Engineer: The target is a PepSY domain-containing protein from Rhodobacterales: MRHSLKLLALALTLPAAAAFASDSAPSAETQAKIRDLLTGQGYEVRKIESEDGQYEAYAVKDGKKYEVYLNGKLEVVKVKEDD
The starting binder is an antibody Fv: VH: EVQLVESGGGLVQPGGSLRLSCAASGFTIEDYRMNWVRQAPGKGLEWVGEIKLGLDPVTTHYAESVKGRFTISRDDSKNSLYLQMNSLKTEDTAVYYCARRGKRGGSGGSDEEKAAPWGQGTTVTVSS VL: DIVMTQTPLSLSVTPGQPASISCKSSQSVEGYFGELELNWVLQKPGQSPQRLIYEASNRDSGVPDRFSGSGSGTDFTLKISRVEAEDVGVYYCMQDFNHWTFGQGTKLEIK

Backbone model:
């Protein structure tokens, strides 16, 4: 079983700069917010990655493939059609 | 016609700095993932780093061998990509290429959007 | 990093004869939409690299149909059905699923 559920070191007393604070997937809460937003815009979300507190979603809409970029405030800032 | 042209290479001493430029034409550079790749004399191709699209601040990634010393940036008003190289080492001696990641294939996109152009390269020599 | 392993590292081929290059990835290079993020890149002598094949099997515009790519899982192959003098150079497989990584290169020469 992959640690997409995370080692929940998030409850530990270590400084906020602990090396395990992020990976390629955002928190479950953040993913849910992004999925809700994009689903409301007609996307089927395949994958969400985090990059320095910013996000990239891989999604399908109307049979077309998209890369959807979101800033740290979860606002869509760019959409690139891949297909 | 999409094109990439690198410039700024030269001879530099170890510990020095150099800034490479990559001018793009025929496409809007901010709409594509862009990469730097290098090739040491007589060696194969080695990825240096990337800059992604659509984010502010933009997201960059680096090969472990250059992390902390090299910085990729983009000036969208000049349609140009840059590689700032600091604390240069003799191991950084190479031809440096910029390269565009083409749009993924499938049912859409023009031949131009799918293209994955490379520049002609610019030579960096780090020597005492 | 995804390690790309090419074999052979060198080929010497009589003109008109076929050539085949193998590339194995250390893990899947299947994209999130199901495409194979595997490319073949040729660097001719004195030139910059140029892509020949993307998504394992698609030829770029202008690439002769004697070049074909195939593969699945982690095993990929580039074939040249009839080698010509202009085909000399170094062939790299490259994955762009994530941070690009290249095979070691296969140098193709004419006998």
């Amino acid at each position: 079983m992959r640690h997409s559920l995370k080692l929940l070191a998030l409850a530990l007393t270590l400084p906020a700069a602990a090396a395990f604070a992020s990976d390629s997937a955002p928190s479950a809460e953040t993913q849910a917010k992004i999925r809700d937003l994009l689903t409301g815009q007609g996307y089927e979300v395949r994958k969400i990655e985090s990059e320095d507190g910013q996000y990239e979603a891989y999604a399908v809409k109307d049979g077309k493939k998209y890369e959807v970029y979101l800033n740290g405030k979860l606002e869509v800032v760019k959409v690139k059609e891949d297909d | 016609e999409v094109q990439l042209v690198e410039s700024g290479g030269g001879l530099v001493q170890p510990g020095g700095s150099l800034r490479l430029s990559c001018a793009a034409s025929g496409f809007t550079i901010e709409d594509y993932r862009m990469n730097w790749v290098r090739q040491a004399p007589g060696k194969g191709l080695e990825w240096v780093g990337e800059i992604k699209l659509g984010l502010d601040p933009v997201t960059t990634h680096y090969a472990e061998s250059v992390k902390g010393r090299f910085t990729i940036s983009r000036d969208d008003s000049k349609n140009s990509l840059y590689l700032q190289m600091n604390s240069l080492k003799t191991e950084d001696t190479a031809v440096y290429y910029c390269a565009r990641r083409g749009k993924r294939g499938g049912s859409g996109g023009s031949d131009e959007e799918k293209a994955a152009p490379w520049g002609q390269g610019t030579t960096v020599t780090v020597s005492s | 990093d995804i390690v790309m392993t090419q074999t052979p590292l060198s080929l010497s081929v009589t003109p008109g004869q076929p050539a085949s290059i193998s590339c194995k990835s250390s893990q899947s290079v299947e994209g999130y939409f199901g495409e194979l993020e595997l490319n073949w890149v040729l660097q001719k002598p004195g030139q910059s690299p140029q892509r020949l094949i993307y998504e394992a099997s698609n030829r770029d515009s202008g690439v002769p149909d004697r070049f074909s790519g195939s593969g699945s899982g982690t095993d990929f192959t580039l074939k040249i059905s009839r080698v010509e003098a202009e085909d000399v150079g170094v062939y790299y497989c490259m994955q762009d699923f994530n941070h690009w990584t290249f095979g070691q290169g296969t140098k193709l020469e004419i006998k």
How does it sit?

Analyst: The structures and binding effects here are all computed, and only experiments could confirm them. HC and LC mark the binder's heavy and light chains, each numbered sequentially.

The Fv lies across the target's strands. In CDR-H1, HC Glu30 and Asp31 form salt bridges with target Lys78, and HC Arg33 with target Glu56 and Glu67. In CDR-H2, HC Lys52 pairs with target Glu51 and Glu56, while HC Leu53 and Leu55 rest on target Tyr69. In CDR-H3, HC Arg104 reaches target Glu67 and Asp82. LC Tyr32 and Phe33, in CDR-L1, cover the area around target Tyr58. This design is our first template.

Engineer: Tell me whether HC Leu55→Asn affects binding.

Analyst: It seems to: predicted binding weakens. The leucine lies against target Gln54 and Tyr69, and a polar amide probably covers that ring less well. The variant has no reliable pose to check this against. The template stays.

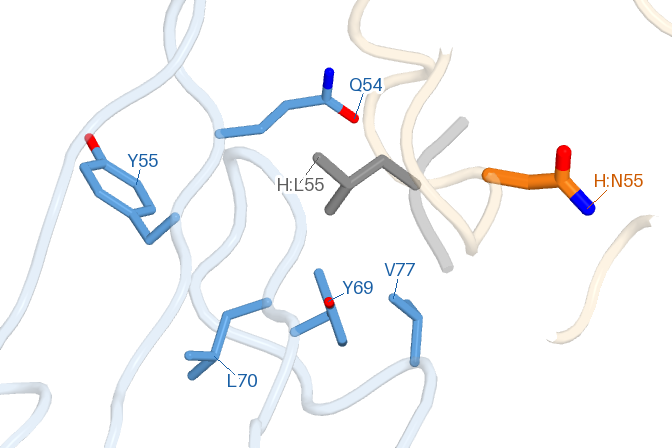
HC Leu55→Asn is laid onto the template's pose near target Gln54 and Tyr69, with the old side chain gray, the new one orange and target residues blue. Here and below, any dashes link polar atoms that lie close in one sampled model; the discussion ignores those that don't recur across predictions.

Engineer: Is HC Asp56→Glu + LC Phe33→Trp likely to hurt the interaction?

Analyst: Yes, it is predicted to, so neither is kept. In the template, HC Asp56 makes a backbone hydrogen bond with target Gln54, and LC Phe33 nestles among target Arg46, Tyr58, Ala59, Val60 and Lys65. Tryptophan may be too bulky there, but the new pose is uncertain and either mutation could be responsible.

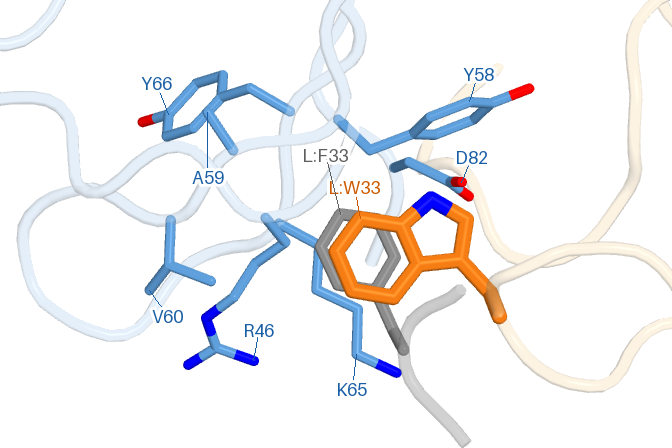
LC Phe33→Trp is shown with target Arg46, Tyr58, Val60 and Lys65.

Engineer: Does HC Gly54→Leu + HC Leu55→Tyr help or hurt?

Analyst: It hurts in the prediction, and the template stands. The glycine only grazes target Val77 and Lys78, while HC Leu55 meets target Gln54 and Tyr69. Enlarging two neighbours may crowd CDR-H2, though the variant cannot be placed well enough to tell.

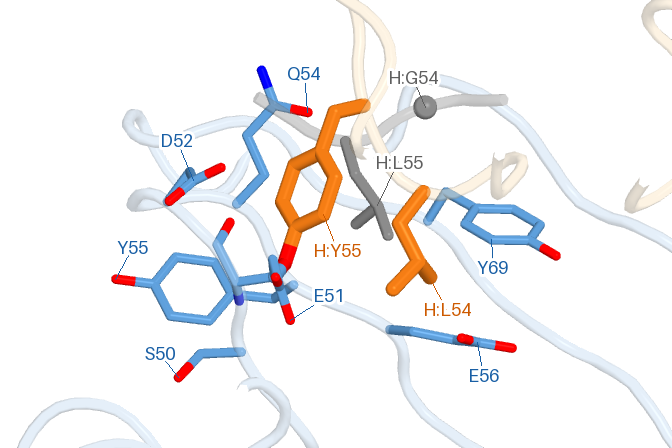
HC Gly54→Leu + HC Leu55→Tyr appears beside target Glu51, Gln54 and Tyr69.

Engineer: Tell me whether LC Asn98→Lys changes binding.

Analyst: It seems to: predicted binding improves greatly. The asparagine, in CDR-L3, has no steady partner, whereas lysine forms a salt bridge with target Glu49. Its length and positive charge apparently let it engage that carboxylate. This becomes the template.

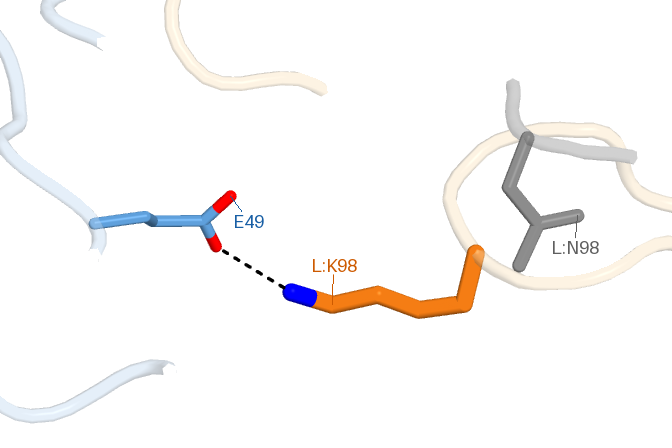
LC Asn98→Lys is shown with target Glu49.

Engineer: Would HC Leu53→Phe + LC Tyr32→Glu hurt the interaction?

Analyst: Yes, a large loss is predicted, and both are dropped. HC Leu53 normally contacts target Tyr69, Lys78 and Lys80. LC Tyr32 lies on target Lys47, Glu49 and Tyr58 and hydrogen-bonds to that glutamate. No dependable pose emerges, but replacing the ring with an acid plausibly costs packing and adds repulsion. The HC mutation's share is unknown.

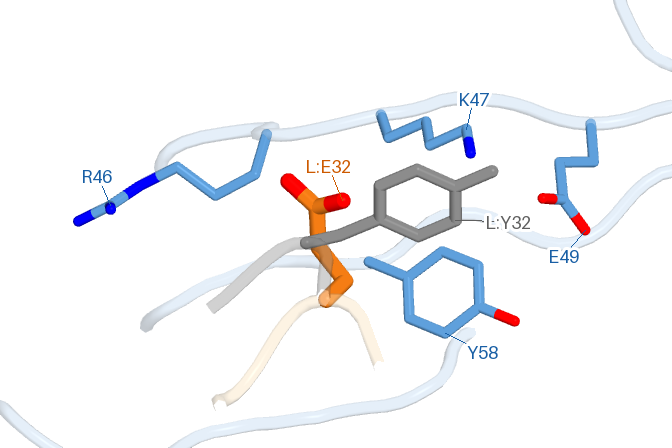
LC Tyr32→Glu appears with target Lys47, Glu49 and Tyr58.

Engineer: Does HC Glu30→Thr + HC Leu55→Ile help or hurt?

Analyst: It hurts modelled binding, so the template is unchanged. HC Glu30 only brushes target Lys78 in this template, and threonine gains a backbone hydrogen bond there. Isoleucine keeps leucine's partners and adds target Val77 and Lys78. These added contacts don't explain the loss.

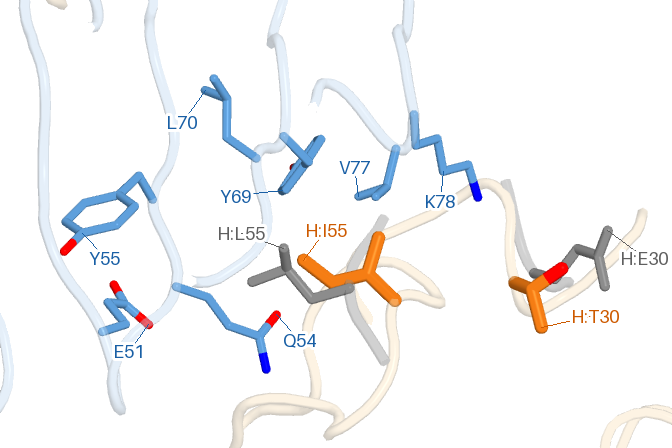
HC Glu30→Thr + HC Leu55→Ile is shown with target Gln54, Tyr69, Val77 and Lys78.

Engineer: Tell me whether HC Gly54→Phe + HC Ser107→Thr affects binding.

Analyst: It seems to: computed binding improves, and both enter the template. Where glycine hardly reaches the surface, phenylalanine lies against target Tyr69, Lys78 and Lys80. A ring can suit both tyrosine and the hydrocarbon stems of lysines. HC position 107, in CDR-H3, skims target Asp83 either way. HC Arg33 gains a hydrogen bond to target Tyr69, while HC Asp31 loses its bridge to target Lys78 and HC His61 its hydrogen bond to target Glu51. The new packing may matter, but this round doesn't isolate it.

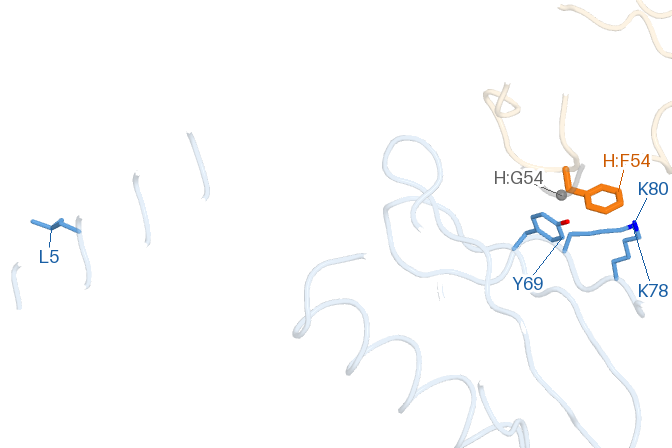
HC Gly54→Phe appears with target Tyr69, Lys78 and Lys80.

Engineer: Is HC Phe54→Gly + LC Lys98→Arg likely to hurt?

Analyst: Yes, weaker binding is expected, and the template holds. Arginine preserves the bridge to target Glu49, and HC Asp31 regains target Lys78, but glycine gives up the ring's packing. That loss is a plausible cause, although arginine's own effect is unknown.

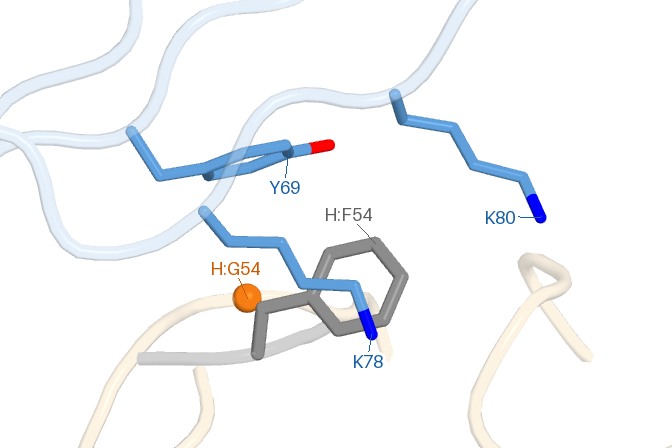
HC Phe54→Gly is shown with target Tyr69, Lys78 and Lys80.

Engineer: Does HC Leu53→Ser + LC Phe33→Trp help or hurt?

Analyst: It hurts badly in the prediction, and neither carries forward. Serine would offer less surface to target Lys80, which the leucine touches in this template. Tryptophan may again overfill the site around target Tyr58 and Val60. Without a trustworthy pose, both explanations are inferences.

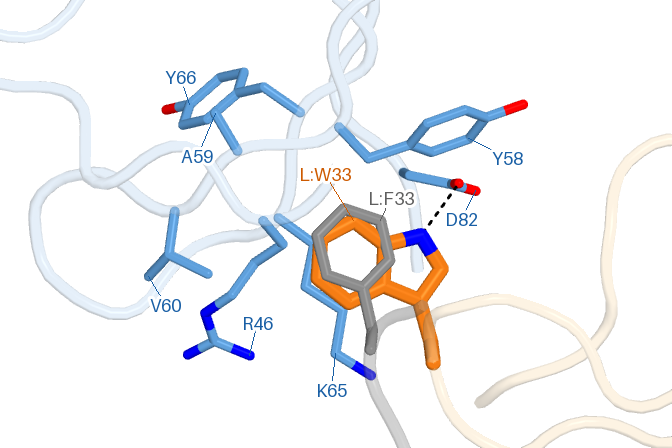
LC Phe33→Trp appears among target Arg46, Tyr58, Val60 and Lys65.

Engineer: Tell me whether HC Phe54→Gly + LC Phe33→Tyr alters binding.

Analyst: It seems to: predicted binding weakens sharply, so the template stays. The HC ring's packing disappears, as does the bond from HC Arg33 to target Tyr69. LC Tyr33 hydrogen-bonds to the backbone of target Tyr66 but loses target Arg46 and Ala59. One new polar contact apparently cannot repay the combined losses.

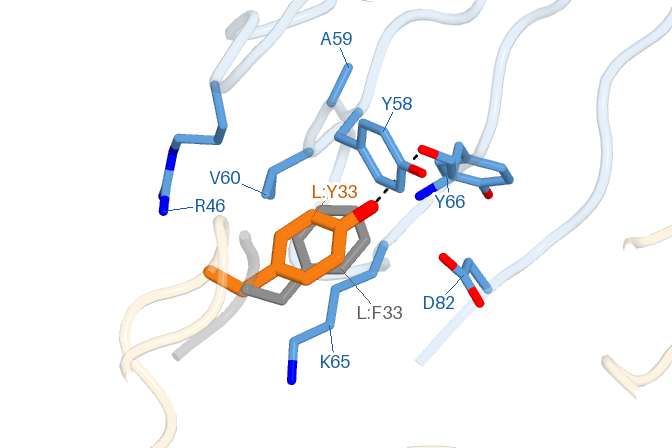
LC Phe33→Tyr is shown with target Arg46, Tyr58, Val60 and Tyr66.

Engineer: Would HC Pro57→Ser + HC Thr59→Ser hurt the interaction?

Analyst: Yes, it is predicted to, and both are set aside. HC Pro57 has a backbone hydrogen bond with target Gln54, and HC Thr59 leans on target Glu51. Neither serine holds a steady contact. The pose shifts, and HC Arg33 loses target Glu56, Glu67 and Tyr69, although HC Lys103 gains a bridge to target Asp83. The original CDR-H2 pair may help position the wider interface.

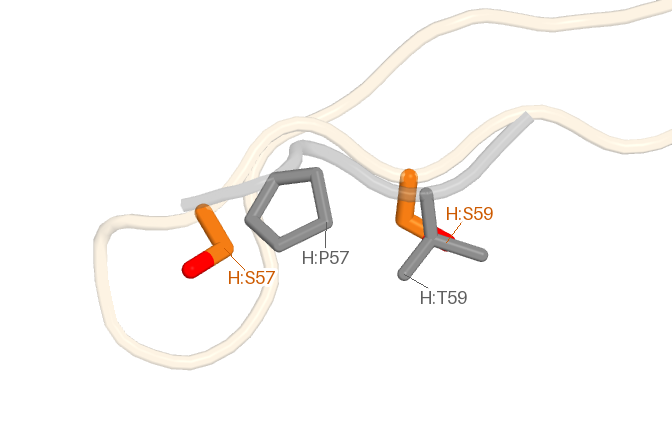
HC Pro57→Ser + HC Thr59→Ser is shown with the old binder laid onto the new pose.

Engineer: Does LC Tyr32→Phe help or hurt?

Analyst: It hurts predicted binding severely, so tyrosine stays. Phenylalanine still covers target Lys47, Glu49 and Tyr58, but lacks the hydroxyl for the hydrogen bond to target Glu49. As a lone mutation, it suggests that bond matters greatly, though LC Glu35 also comes near the like-charged target Asp82.

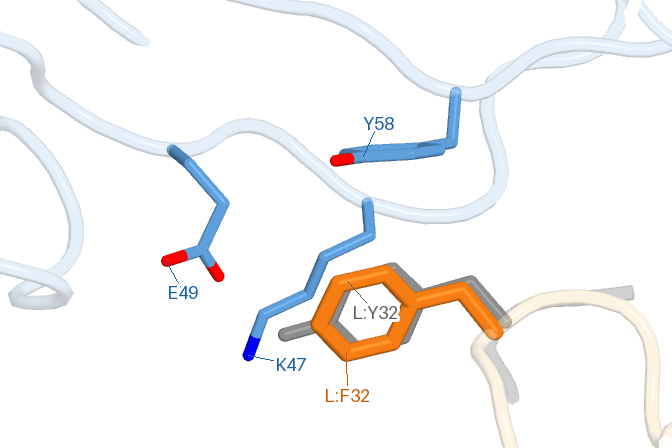
LC Tyr32→Phe appears with target Lys47, Glu49 and Tyr58.

Engineer: Tell me whether HC Glu30→Ser + HC Phe54→Gly affects binding.

Analyst: It seems to: modelled binding falls steeply, and the template is retained. HC position 30 goes from no steady contact to a glancing one with target Lys78. Glycine again forfeits the ring's packing, and HC Arg33 loses target Tyr69. Every round removing HC Phe54 so far fares worse, though always alongside another mutation.

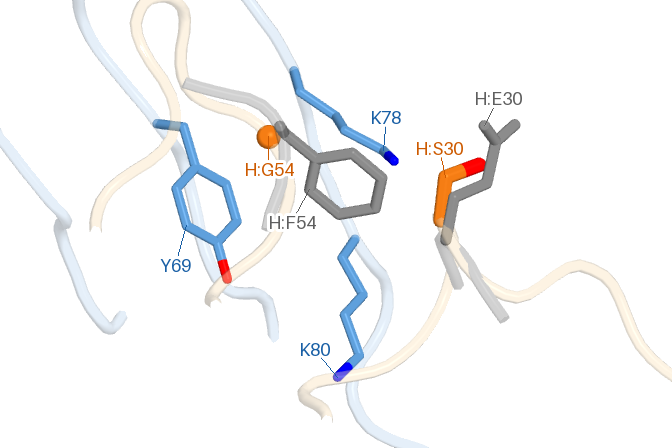
HC Glu30→Ser + HC Phe54→Gly is shown with target Tyr69, Lys78 and Lys80.

Engineer: Is HC Thr59→Leu + LC Lys98→Gln likely to hurt?

Analyst: Yes, a loss is expected, so neither is adopted. Leucine keeps contact with target Glu51 and adds target Asp52. Neutral glutamine loses the bridge to target Glu49 and merely grazes target Phe20. Given lysine's earlier effect alone, the missing charge is the likelier cause.

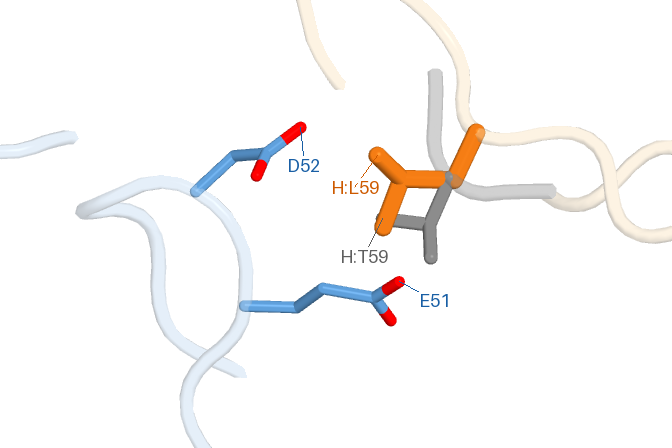
HC Thr59→Leu appears beside target Glu51 and Asp52.

Engineer: Does HC Asp56→Ser + HC Thr59→Asn help or hurt?

Analyst: It hurts greatly in the prediction, leaving the template as it is. HC positions 56 and 57 both lose their backbone hydrogen bonds with target Gln54, asparagine scarcely reaches target Glu51, and HC Phe54 loses target Lys80. Side chains can influence backbone contacts through loop shape, which may be happening here.

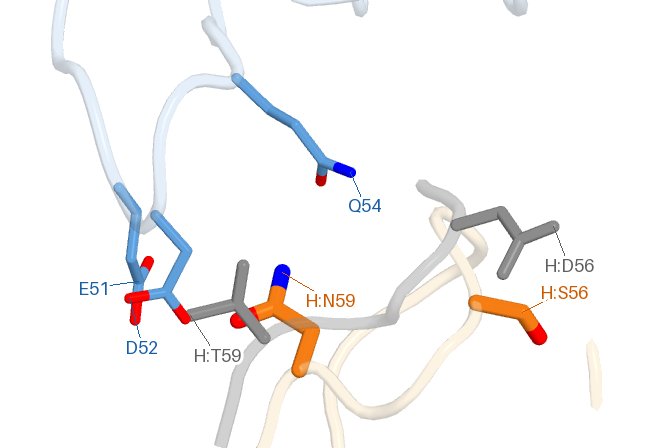
HC Asp56→Ser + HC Thr59→Asn is shown with target Glu51, Asp52 and Gln54.

Engineer: Tell me whether LC Tyr32→Leu + LC Phe33→Tyr changes binding.

Analyst: It seems to: computed binding is much weaker, and both are discarded. Leucine cannot reproduce tyrosine's hydrogen bond to target Glu49, and an added hydroxyl next door may disturb the fit around target Tyr58 and Val60. The pose is too uncertain to confirm either effect.

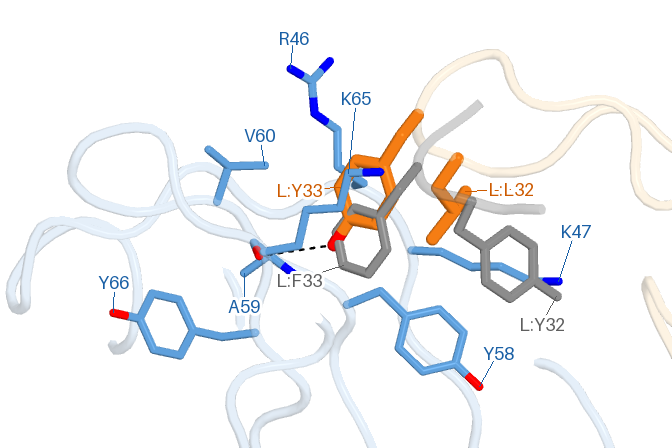
LC Tyr32→Leu + LC Phe33→Tyr appears with target Lys47, Tyr58, Val60 and Lys65.

Engineer: Would HC Arg101→Glu + HC Thr107→Ser hurt the interaction?

Analyst: No, it is actually predicted to help, and this becomes the template. Neither residue at HC position 101, in CDR-H3, steadily touches the target, and serine gives up a faint contact with target Asp83. HC Arg104 loses its bridges to target Glu67 and Asp82, and HC Arg33 comes near the like-charged target Lys80. The contacts don't account for the gain.

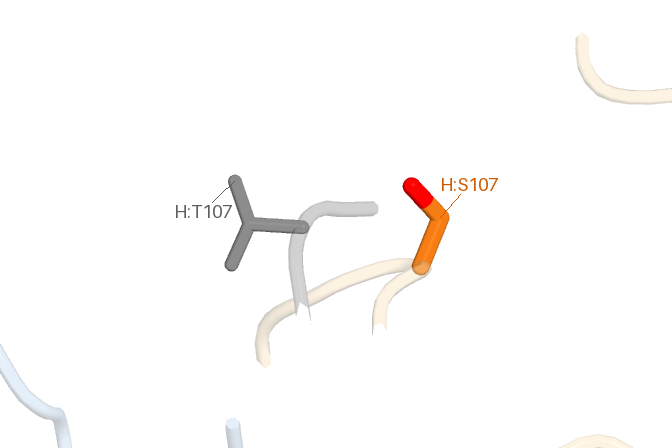
HC Thr107→Ser is shown with the old binder laid onto the new pose.

Engineer: Which design ranks best overall?

Analyst: That last template does: VH: EVQLVESGGGLVQPGGSLRLSCAASGFTIEDYRMNWVRQAPGKGLEWVGEIKLFLDPVTTHYAESVKGRFTISRDDSKNSLYLQMNSLKTEDTAVYYCAREGKRGGSGGSDEEKAAPWGQGTTVTVSS VL: DIVMTQTPLSLSVTPGQPASISCKSSQSVEGYFGELELNWVLQKPGQSPQRLIYEASNRDSGVPDRFSGSGSGTDFTLKISRVEAEDVGVYYCMQDFKHWTFGQGTKLEIK
It differs from the start by HC Gly54→Phe + HC Arg101→Glu + LC Asn98→Lys. Its predicted binding is far better, and its interface is modelled with confidence.

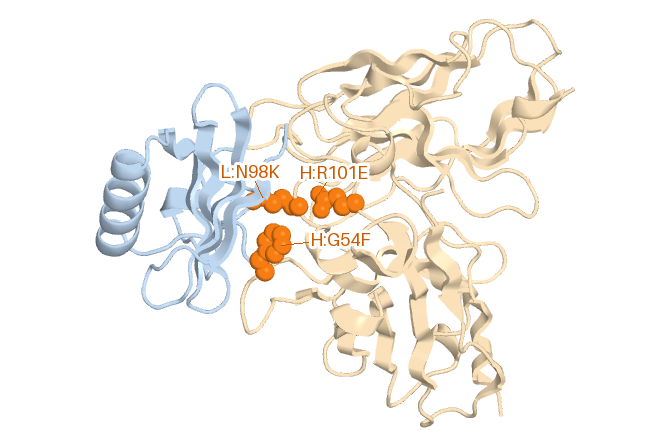
The whole final complex shows the target in pale blue, the binder in pale orange and the side chains that differ from the start as orange spheres.

Engineer: What does this target want from a binder?

Analyst: The predictions favor positive side chains facing its strand glutamates: HC Arg33 at target Glu56 and Glu67, HC Lys52 at target Glu51 and Glu56, and LC Lys98 at target Glu49. Single mutations give the clearest evidence around target Glu49, supporting both that lysine and the hydroxyl of LC Tyr32.

They also favor nonpolar cover: LC Phe33 around target Tyr58 and Val60, and HC Leu53, Phe54 and Leu55 around target Tyr69. HC Asp56, Pro57 and Thr59 appear to keep CDR-H2 against target Gln54 and Glu51. HC Glu101 belongs to the best design, but its own contribution is unresolved.

The predictions argue against asparagine at HC position 55 or phenylalanine at LC position 32. Less firmly, since those mutations come in pairs, they also disfavor glycine at HC position 54, larger rings at LC position 33, and replacing the CDR-H2 leucines or the residues that seat that loop.